# Side-chain replacements in a minibinder against an Erwiniaceae bacteriocin

The surface this binder covers on its target, a bacteriocin from Erwiniaceae, is mostly helical and hydrophobic, with leucine, isoleucine and valine interspersed among small glycines and alanines. The 78-residue binder lays two helices across it.

Target sequence, possibly one domain of the protein: MRQLNDKEMEQVAGCGILDEIGTNIGAAIGGVVDKGAALGGITLNASAAAGLLGSGIGKLLSLNLLGAIEDIGNGVVGIVENGLSAIKQLTAPK

Starting binder: HYLKRLIFAFGALTGELGMLETARKSTAGAAELMEKAGDKEMARRLSDLVRFIESAERTWMGFIEEIRQMIIEEIKKQ

Co-folded model of the target and the binder:
């Protein structure tokens, strides 16, 4: 029978694919937000924060509830930091 | 182009508020499932996370309101 490759090994090793899919979807959505902010001259990293939220939601679906809580919590903190950064950039003209 | 910066920042923060809302709803759904499954400790942890996200949403709405006021004031200058 055929040998397992790296992607097949990851599938056999667990349900990590759902959190990877969630991370990619979240990062893409956050990237759109980052591009919109950059058009206004504001530098954000919503891609990283949304990626964490997506990873956490994927972990919820995979029943990795403790990991989900960690990722969602860190993603929320990241979103709040982006908001504070946006306000600082708007109120401290360069 | 200060008004342009404000308008794009408003849109970006509104998008991030939507991300918070999605995370809250997903977490609340998981909390309900754990409650029904009888895992009350995990349901409690997930519910605590929901409350944390709600607090972040309130803070975020405050940021959006601040930018909205800045847009109004900038328009009045023009």
């Amino acid at each position: 029978m055929r040998q397992l490759n790296d992607k097949e090994m990851e599938q056999v090793a667990g349900c990590g694919i759902l959190d990877e899919i969630g991370t990619n979807i979240g990062a893409a959505i956050g990237g759109v937000v980052d591009k919109g902010a950059a058009l206004g001259g504001i530098t954000l990293n919503a891609s990283a924060a949304a990626g964490l939220l997506g990873s956490g939601i994927g972990k919820l679906l995979s029943l990795n509830l403790l990991g989900a809580i960690e990722d969602i919590g860190n993603g929320v903190v990241g979103i709040v930091e982006n908001g504070l950064s946006a306000i600082k950039q708007l109120t401290a003209p360069k | 182009h200060y008004l342009k910066r404000l308008i794009f920042a408003f849109g970006a923060l509104t998008g991030e508020l939507g991300m918070l809302e999605t995370a809250r709803k997903s977490t609340a759904g998981a909390a309900e499932l754990m409650e029904k499954a009888g895992d009350k400790e995990m349901a409690r942890r997930l519910s605590d996370l929901v409350r944390f996200i709600e607090s972040a949403e309130r803070t975020w709405m405050g940021f959006i309101e601040e930018i909205r006021q800045m847009i109004i004031e900038e328009i009045k200058k023009q």

Every structure here, and every gain, loss or lack of change, is computed rather than measured. Residues belong to the binder unless marked as the target's.

1. At the start, E16 touches target V33, A46 and I79, M42 meets target L65 and L66, and F52 rests on target V76. What does E16R+M42L+F52I do to binding? It is predicted to impair it. The binder cannot be placed reliably, so its new contacts are unknown. Reversing the charge at 16 or shrinking the side chain at 52 could be responsible.

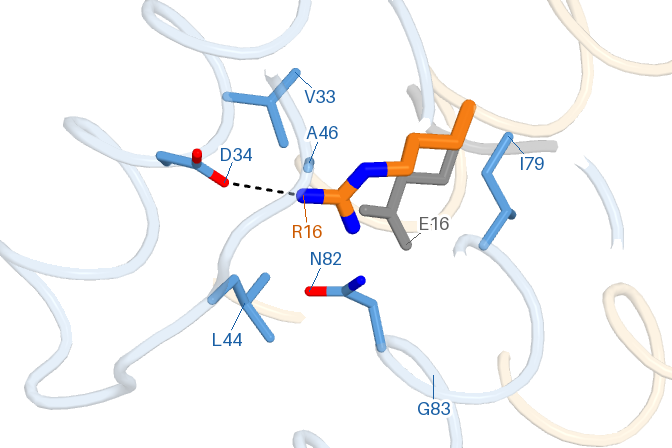
E16R near target V33, A46, I79 and N82, with the old side chain gray, the new one orange and target residues blue. Only one of the repeated predictions is pictured each time, with dashes for its possible hydrogen bonds; some don't hold up in repeat predictions, and the text doesn't count them.

2. K4 grazes target L39 and G40, F8 covers both along with target G36, and M42 meets target L65 and L66. How does predicted affinity change with K4E+F8M+M42I? It holds steady, and the starting design stays. E4 has no lasting contact, M8 keeps target L39 and G40, and I42 keeps both leucines. Other hydrophobic side chains apparently serve at 8 and 42.

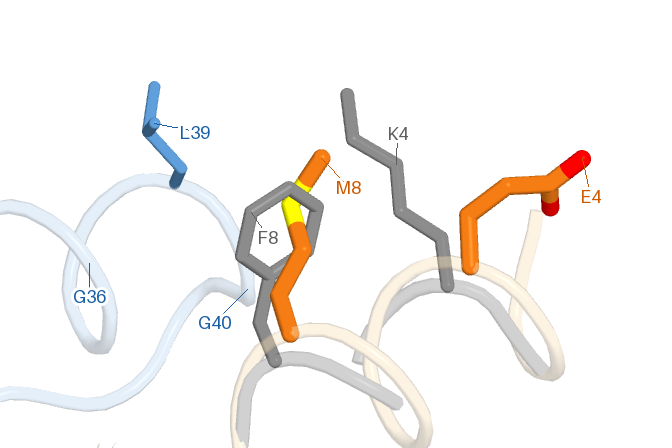
F8M and K4E beside target G36, L39 and G40.

3. In the first helix, A12 sits against target A37 and S26 against target I57. Would A12T+S26D be an upgrade? No, a predicted downgrade, with no dependable bound structure. Branched threonine may crowd a close fit, and aspartate may pay a price for bringing charge next to isoleucine.

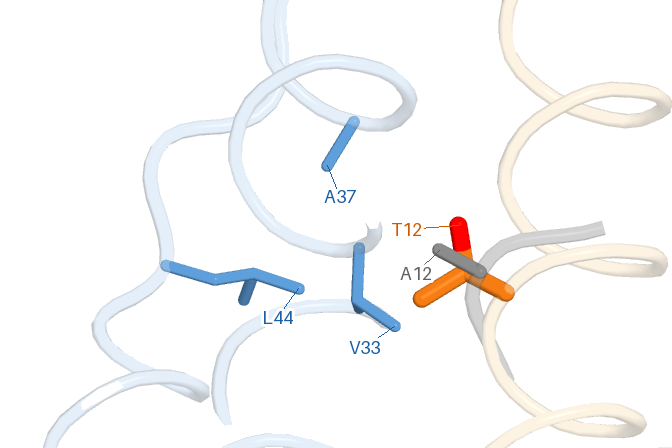
A12T with target V33, A37 and L44.

4. F8 lies over target G36, L39 and G40, while A30 touches target L60. Does F8Y+A30L damage binding? It does; predicted binding suffers. The modelled arrangement is too uncertain to show why, though both replacements add bulk where room may be limited.

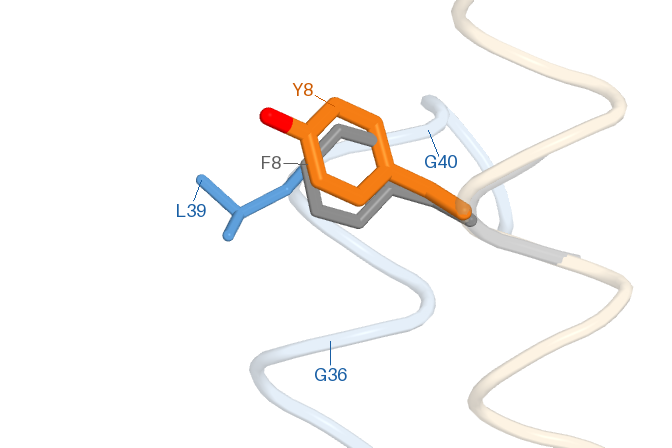
F8Y beside target G36, L39 and G40.

5. Y2 hydrogen-bonds to the backbone of target L90, G11 has no lasting contact, and L49 in the second helix leans on target I69 and I72. What does Y2R+G11N+L49S do to binding? It improves predicted binding, and this becomes the best design so far. Neither R2 nor N11 holds the target steadily, and S49 only brushes target I72. Elsewhere, A12 gains target V33 and G36 and L13 gains target A86, while R5 loses its hydrogen bond to target Q89 and F8 leaves the target glycines. The contacts offer no clear explanation, although replacing flexible glycine may steady the first helix.

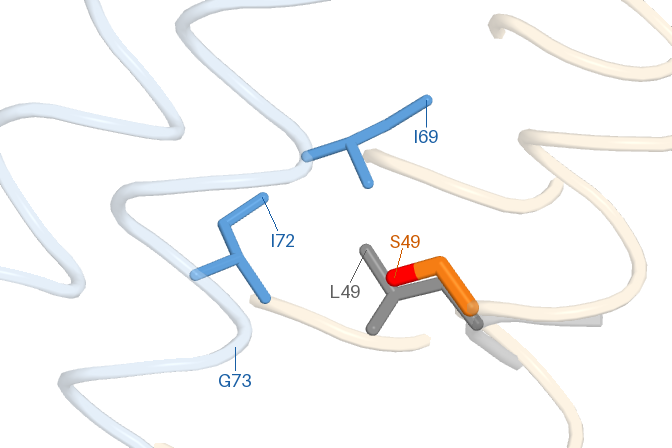
L49S with target I69, I72 and G73.

6. S26 now grazes target I57 and L60, and I67 rests on target I87 and L90. How does predicted affinity respond to S26A+I67A? It stays about level, and the pair is not kept. A26 just reaches target L60, and A67 target L90. The fuller packing of I67 seems dispensable, unless A26 offsets its loss.

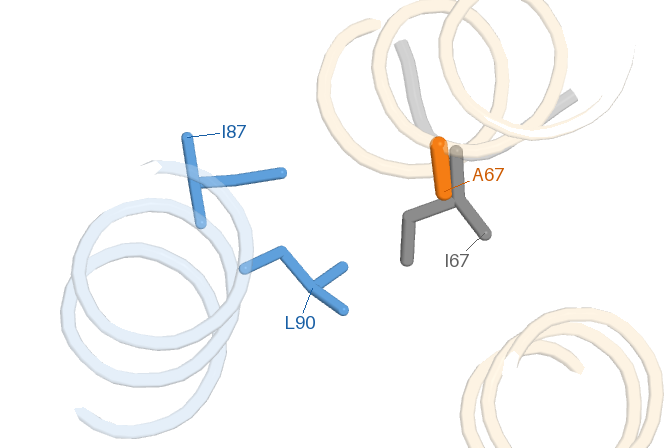
I67A beside target I87 and L90.

7. R5 touches target G40, M19 nestles among target I29, A50 and L53, and L46 meets target I69. Would swapping in R5N+M19Y+L46W be an upgrade? No, it is computed to be a downgrade, and no trustworthy placement emerges. Rigid aromatic rings may fit poorly where methionine and leucine could adapt to the surface.

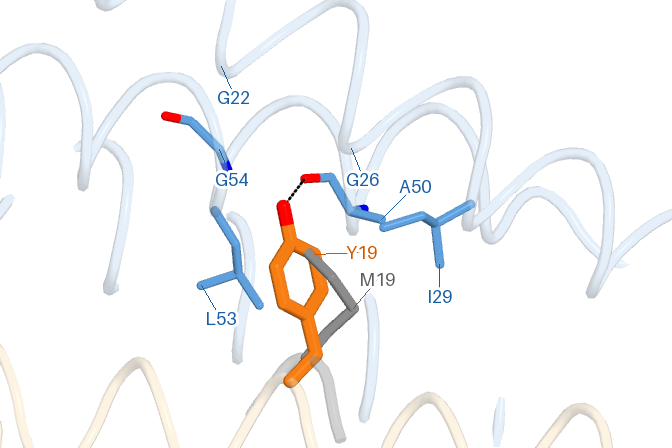
M19Y among target I29, A50, L53 and nearby glycines.

8. A23 lightly touches target L53, I57 and I72, A30 grazes target L60, and F63 covers target G83, L84 and I87. Does A23K+A30L+F63L harm binding? It does; predicted binding suffers badly. The bound geometry is unresolved. Lysine may bury a charge among hydrophobic residues, and L63 lacks a flat ring to lay over the target glycine. A30L also features in design 4, but is never tested alone.

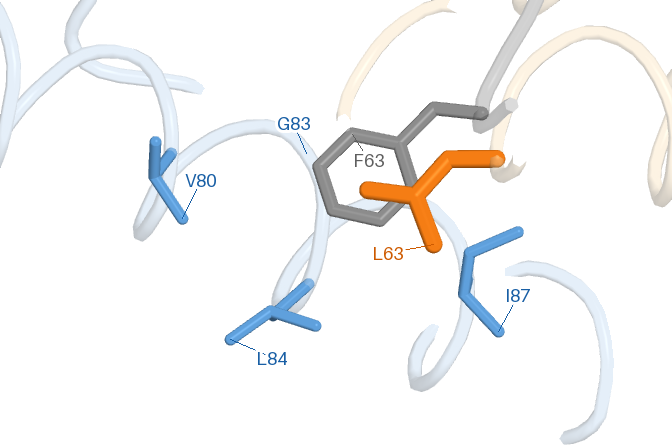
F63L with target V80, G83, L84 and I87.

9. R5 contacts target G40, and T27 just reaches target L60 and I72. What is the effect of R5H+T27W on binding? It is predicted to impair it severely, leaving the binder's position in doubt. Tryptophan may be too large for the space at 27, though a cost from H5 cannot be excluded.

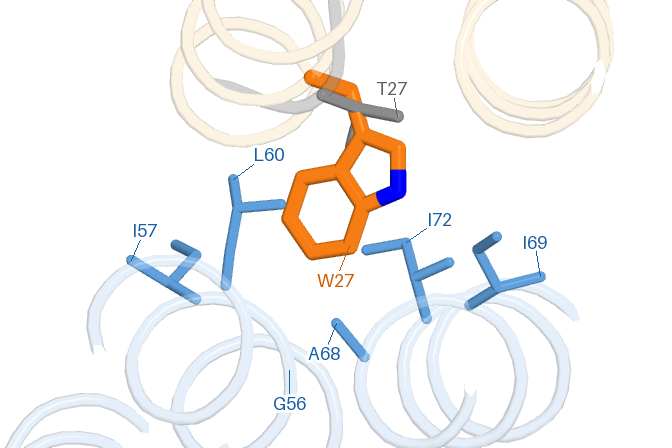
T27W among target I57, L60, I69 and I72.

10. F8 rests on target L39, L20 on target V76 and I79, and I53 on target I72. Where does predicted affinity go with F8W+L20V+I53F? It falls steeply, and the complex cannot be modelled with confidence. Larger rings at 8 and 53 might hold the proteins apart, while valine has less reach than leucine and suits a helix less well.

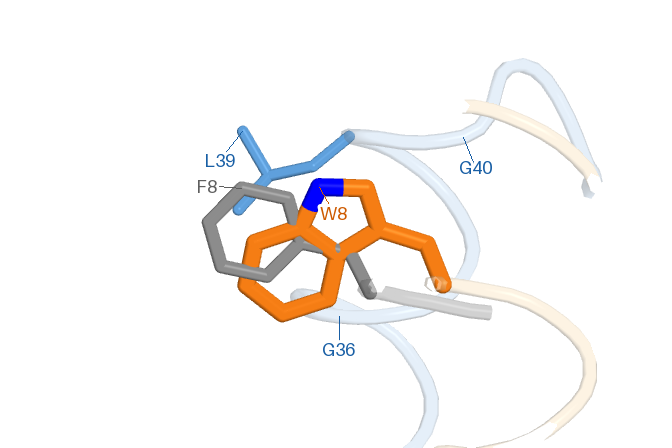
F8W beside target G36, L39 and G40.

11. S26 brushes target I57 and L60, while W60 in the second helix lies against target I79, N82 and G83. Would S26A+W60H be an upgrade? Yes, a large predicted upgrade, carried forward as the best design so far. A26 keeps the same light contacts, and H60 retains only target I79. R2 and R5 now hydrogen-bond to the backbone of target L90 and Q89, respectively, and R5 also leans on target L90. A12 loses target V33 and G36, and E16 loses target V33. Since S26A brings no gain in design 6, relief from tryptophan's bulk is the likelier cause, but neither replacement is isolated.

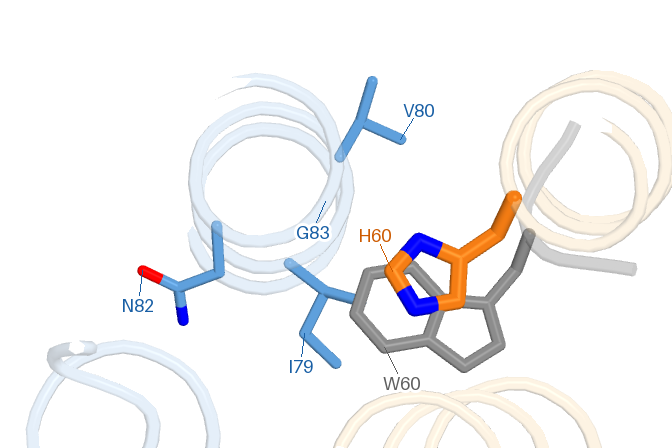
W60H with target I79, V80, N82 and G83.

12. K4 skims target L39 and G40, A23 sits on target L53, and I67 meets target I87 and L90. Does K4I+A23Y+I67L damage binding? It does; modelled binding suffers greatly. I4 makes no stable contact, Y23 reaches target L53 and I57, and L67 keeps only target I87. F52 gains target G73, but A9, A12 and E16 part from target L90, A37 and N82, respectively. Tyrosine may act as a wedge that shifts the first helix.

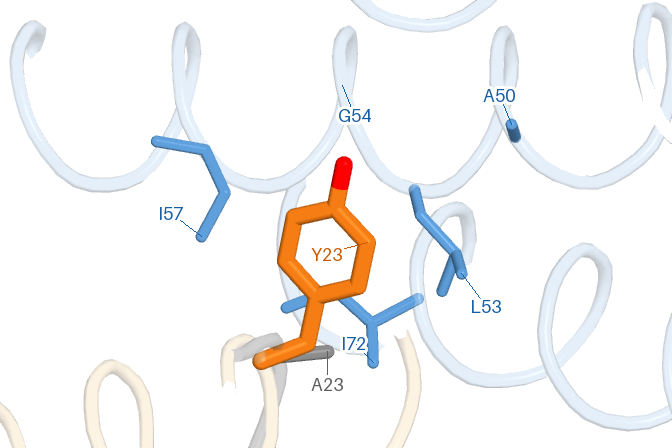
A23Y among target A50, L53, I57 and I72.

13. A56 lightly touches target V76 and V80, and H60 rests on target I79. What does A56M+H60S do to binding? It has essentially no predicted effect and is not kept. M56 settles against both valines, while S60 only skims target I79 and V80. Either histidine is not essential, or packing gained at 56 balances packing lost at 60.

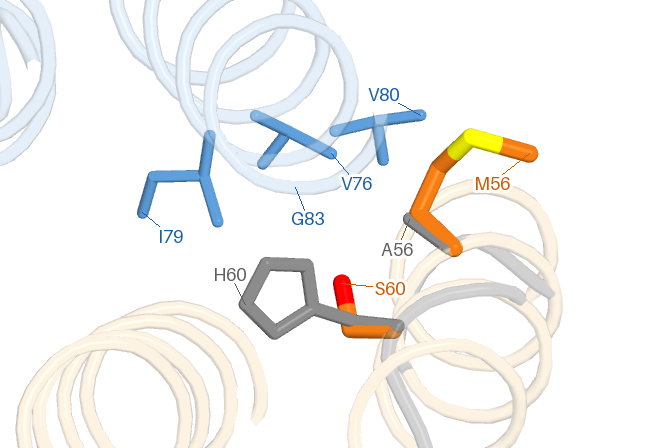
A56M and H60S near target V76, I79 and V80.

14. A12 faces target A37, while E16 lies along target A46, I79 and N82 and hydrogen-bonds to that asparagine. How does predicted affinity change with A12F+E16L? It drops sharply. F12 contacts target V32, V33 and G36, and L16 contacts target V33, A46 and I79 without the hydrogen bond. M70 gains target T91, but A9 loses target L90 and M19 loses target V33 and I79. The ring probably displaces the first helix, and losing the polar partner may add to the cost.

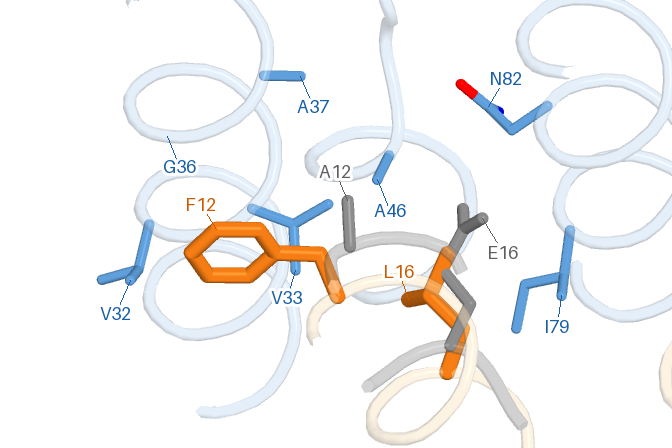
E16L and A12F near target V33, A37, A46, I79 and N82.

15. R2 hydrogen-bonds to the backbone of target L90, and L6 presses against the same residue. Would R2Y+L6K be an upgrade? No, the prediction is more of a wash, and the best design so far stands. Y2 loses the bond, K6 still touches target L90, M70 joins it there, and R5 leaves target G40. Lysine's hydrocarbon stem can plausibly stand in for leucine.

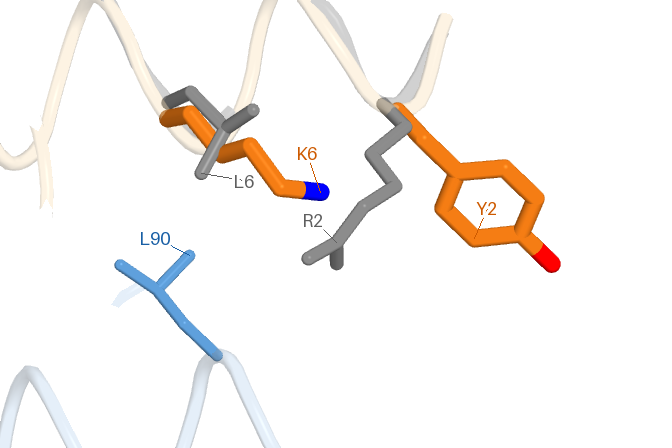
L6K and R2Y beside target L90.

16. R2 and R5 hydrogen-bond to the backbone of target L90 and Q89, and R5 also touches target G40 and L90. Does R2N+R5E hurt binding? It doesn't; predicted binding is stable, though the pair is not adopted. N2 has no persistent contact, and E5 keeps only target G40. H1 takes up the backbone bond to target Q89, and both H1 and M70 reach target L90, suggesting that other residues can compensate here.

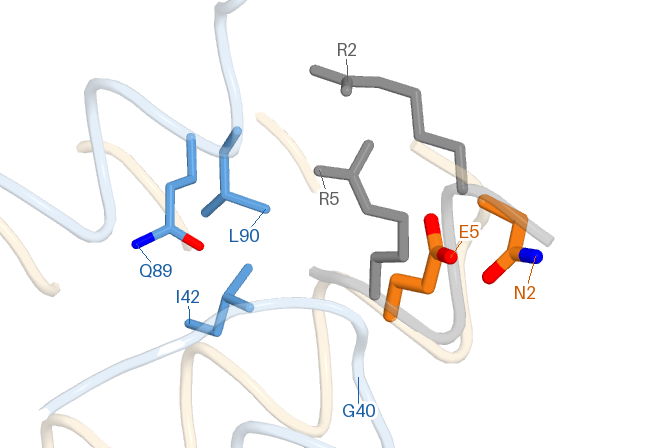
R5E and R2N with target G40, I42, Q89 and L90.

The best design overall is design 11, which carries Y2R+G11N+S26A+L49S+W60H. It is predicted to bind far better than the start, with a confidently modelled interface.

Final binder: HRLKRLIFAFNALTGELGMLETARKATAGAAELMEKAGDKEMARRLSDSVRFIESAERTHMGFIEEIRQMIIEEIKKQ

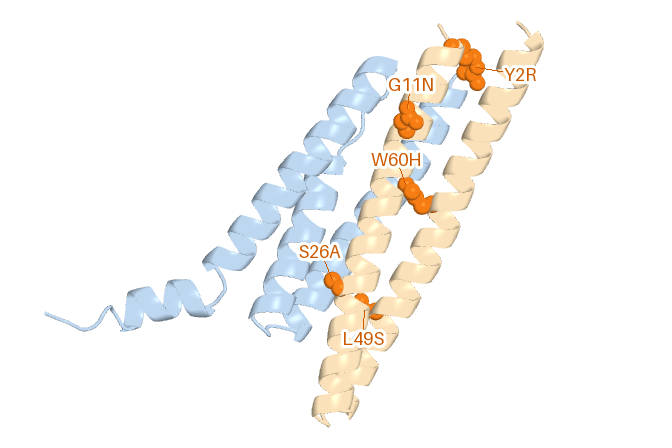
The whole final complex, with the target pale blue, the binder pale orange and side chains that differ from the start as orange spheres.

For this target, the predictions favor a close-fitting hydrophobic face. In the first helix, M19 and L20 cover target I29, V33, A50, V76 and I79. In the second, M42, L46, F52, I53 and F63 follow the surface from target L65 to I87. E16 supplies a hydrogen bond to target N82, and both designs that replace it fare worse.

Because replacements always come in groups, preferences at single positions are inferences. The predictions favor alanine at 12, 23 and 30, a small uncharged residue at 26, and something smaller than tryptophan at 60. They accept methionine at 8 or 56, isoleucine at 42, serine at 49, alanine at 67, and several polar or charged choices at 2, 5 and 6. They disfavor designs that put charge at 23 or 26, enlarge the ring at 8, or add aromatic bulk at 12, 19, 23, 27, 46 or 53. On this surface, a bigger side chain can gain contacts of its own while costing others along the helix.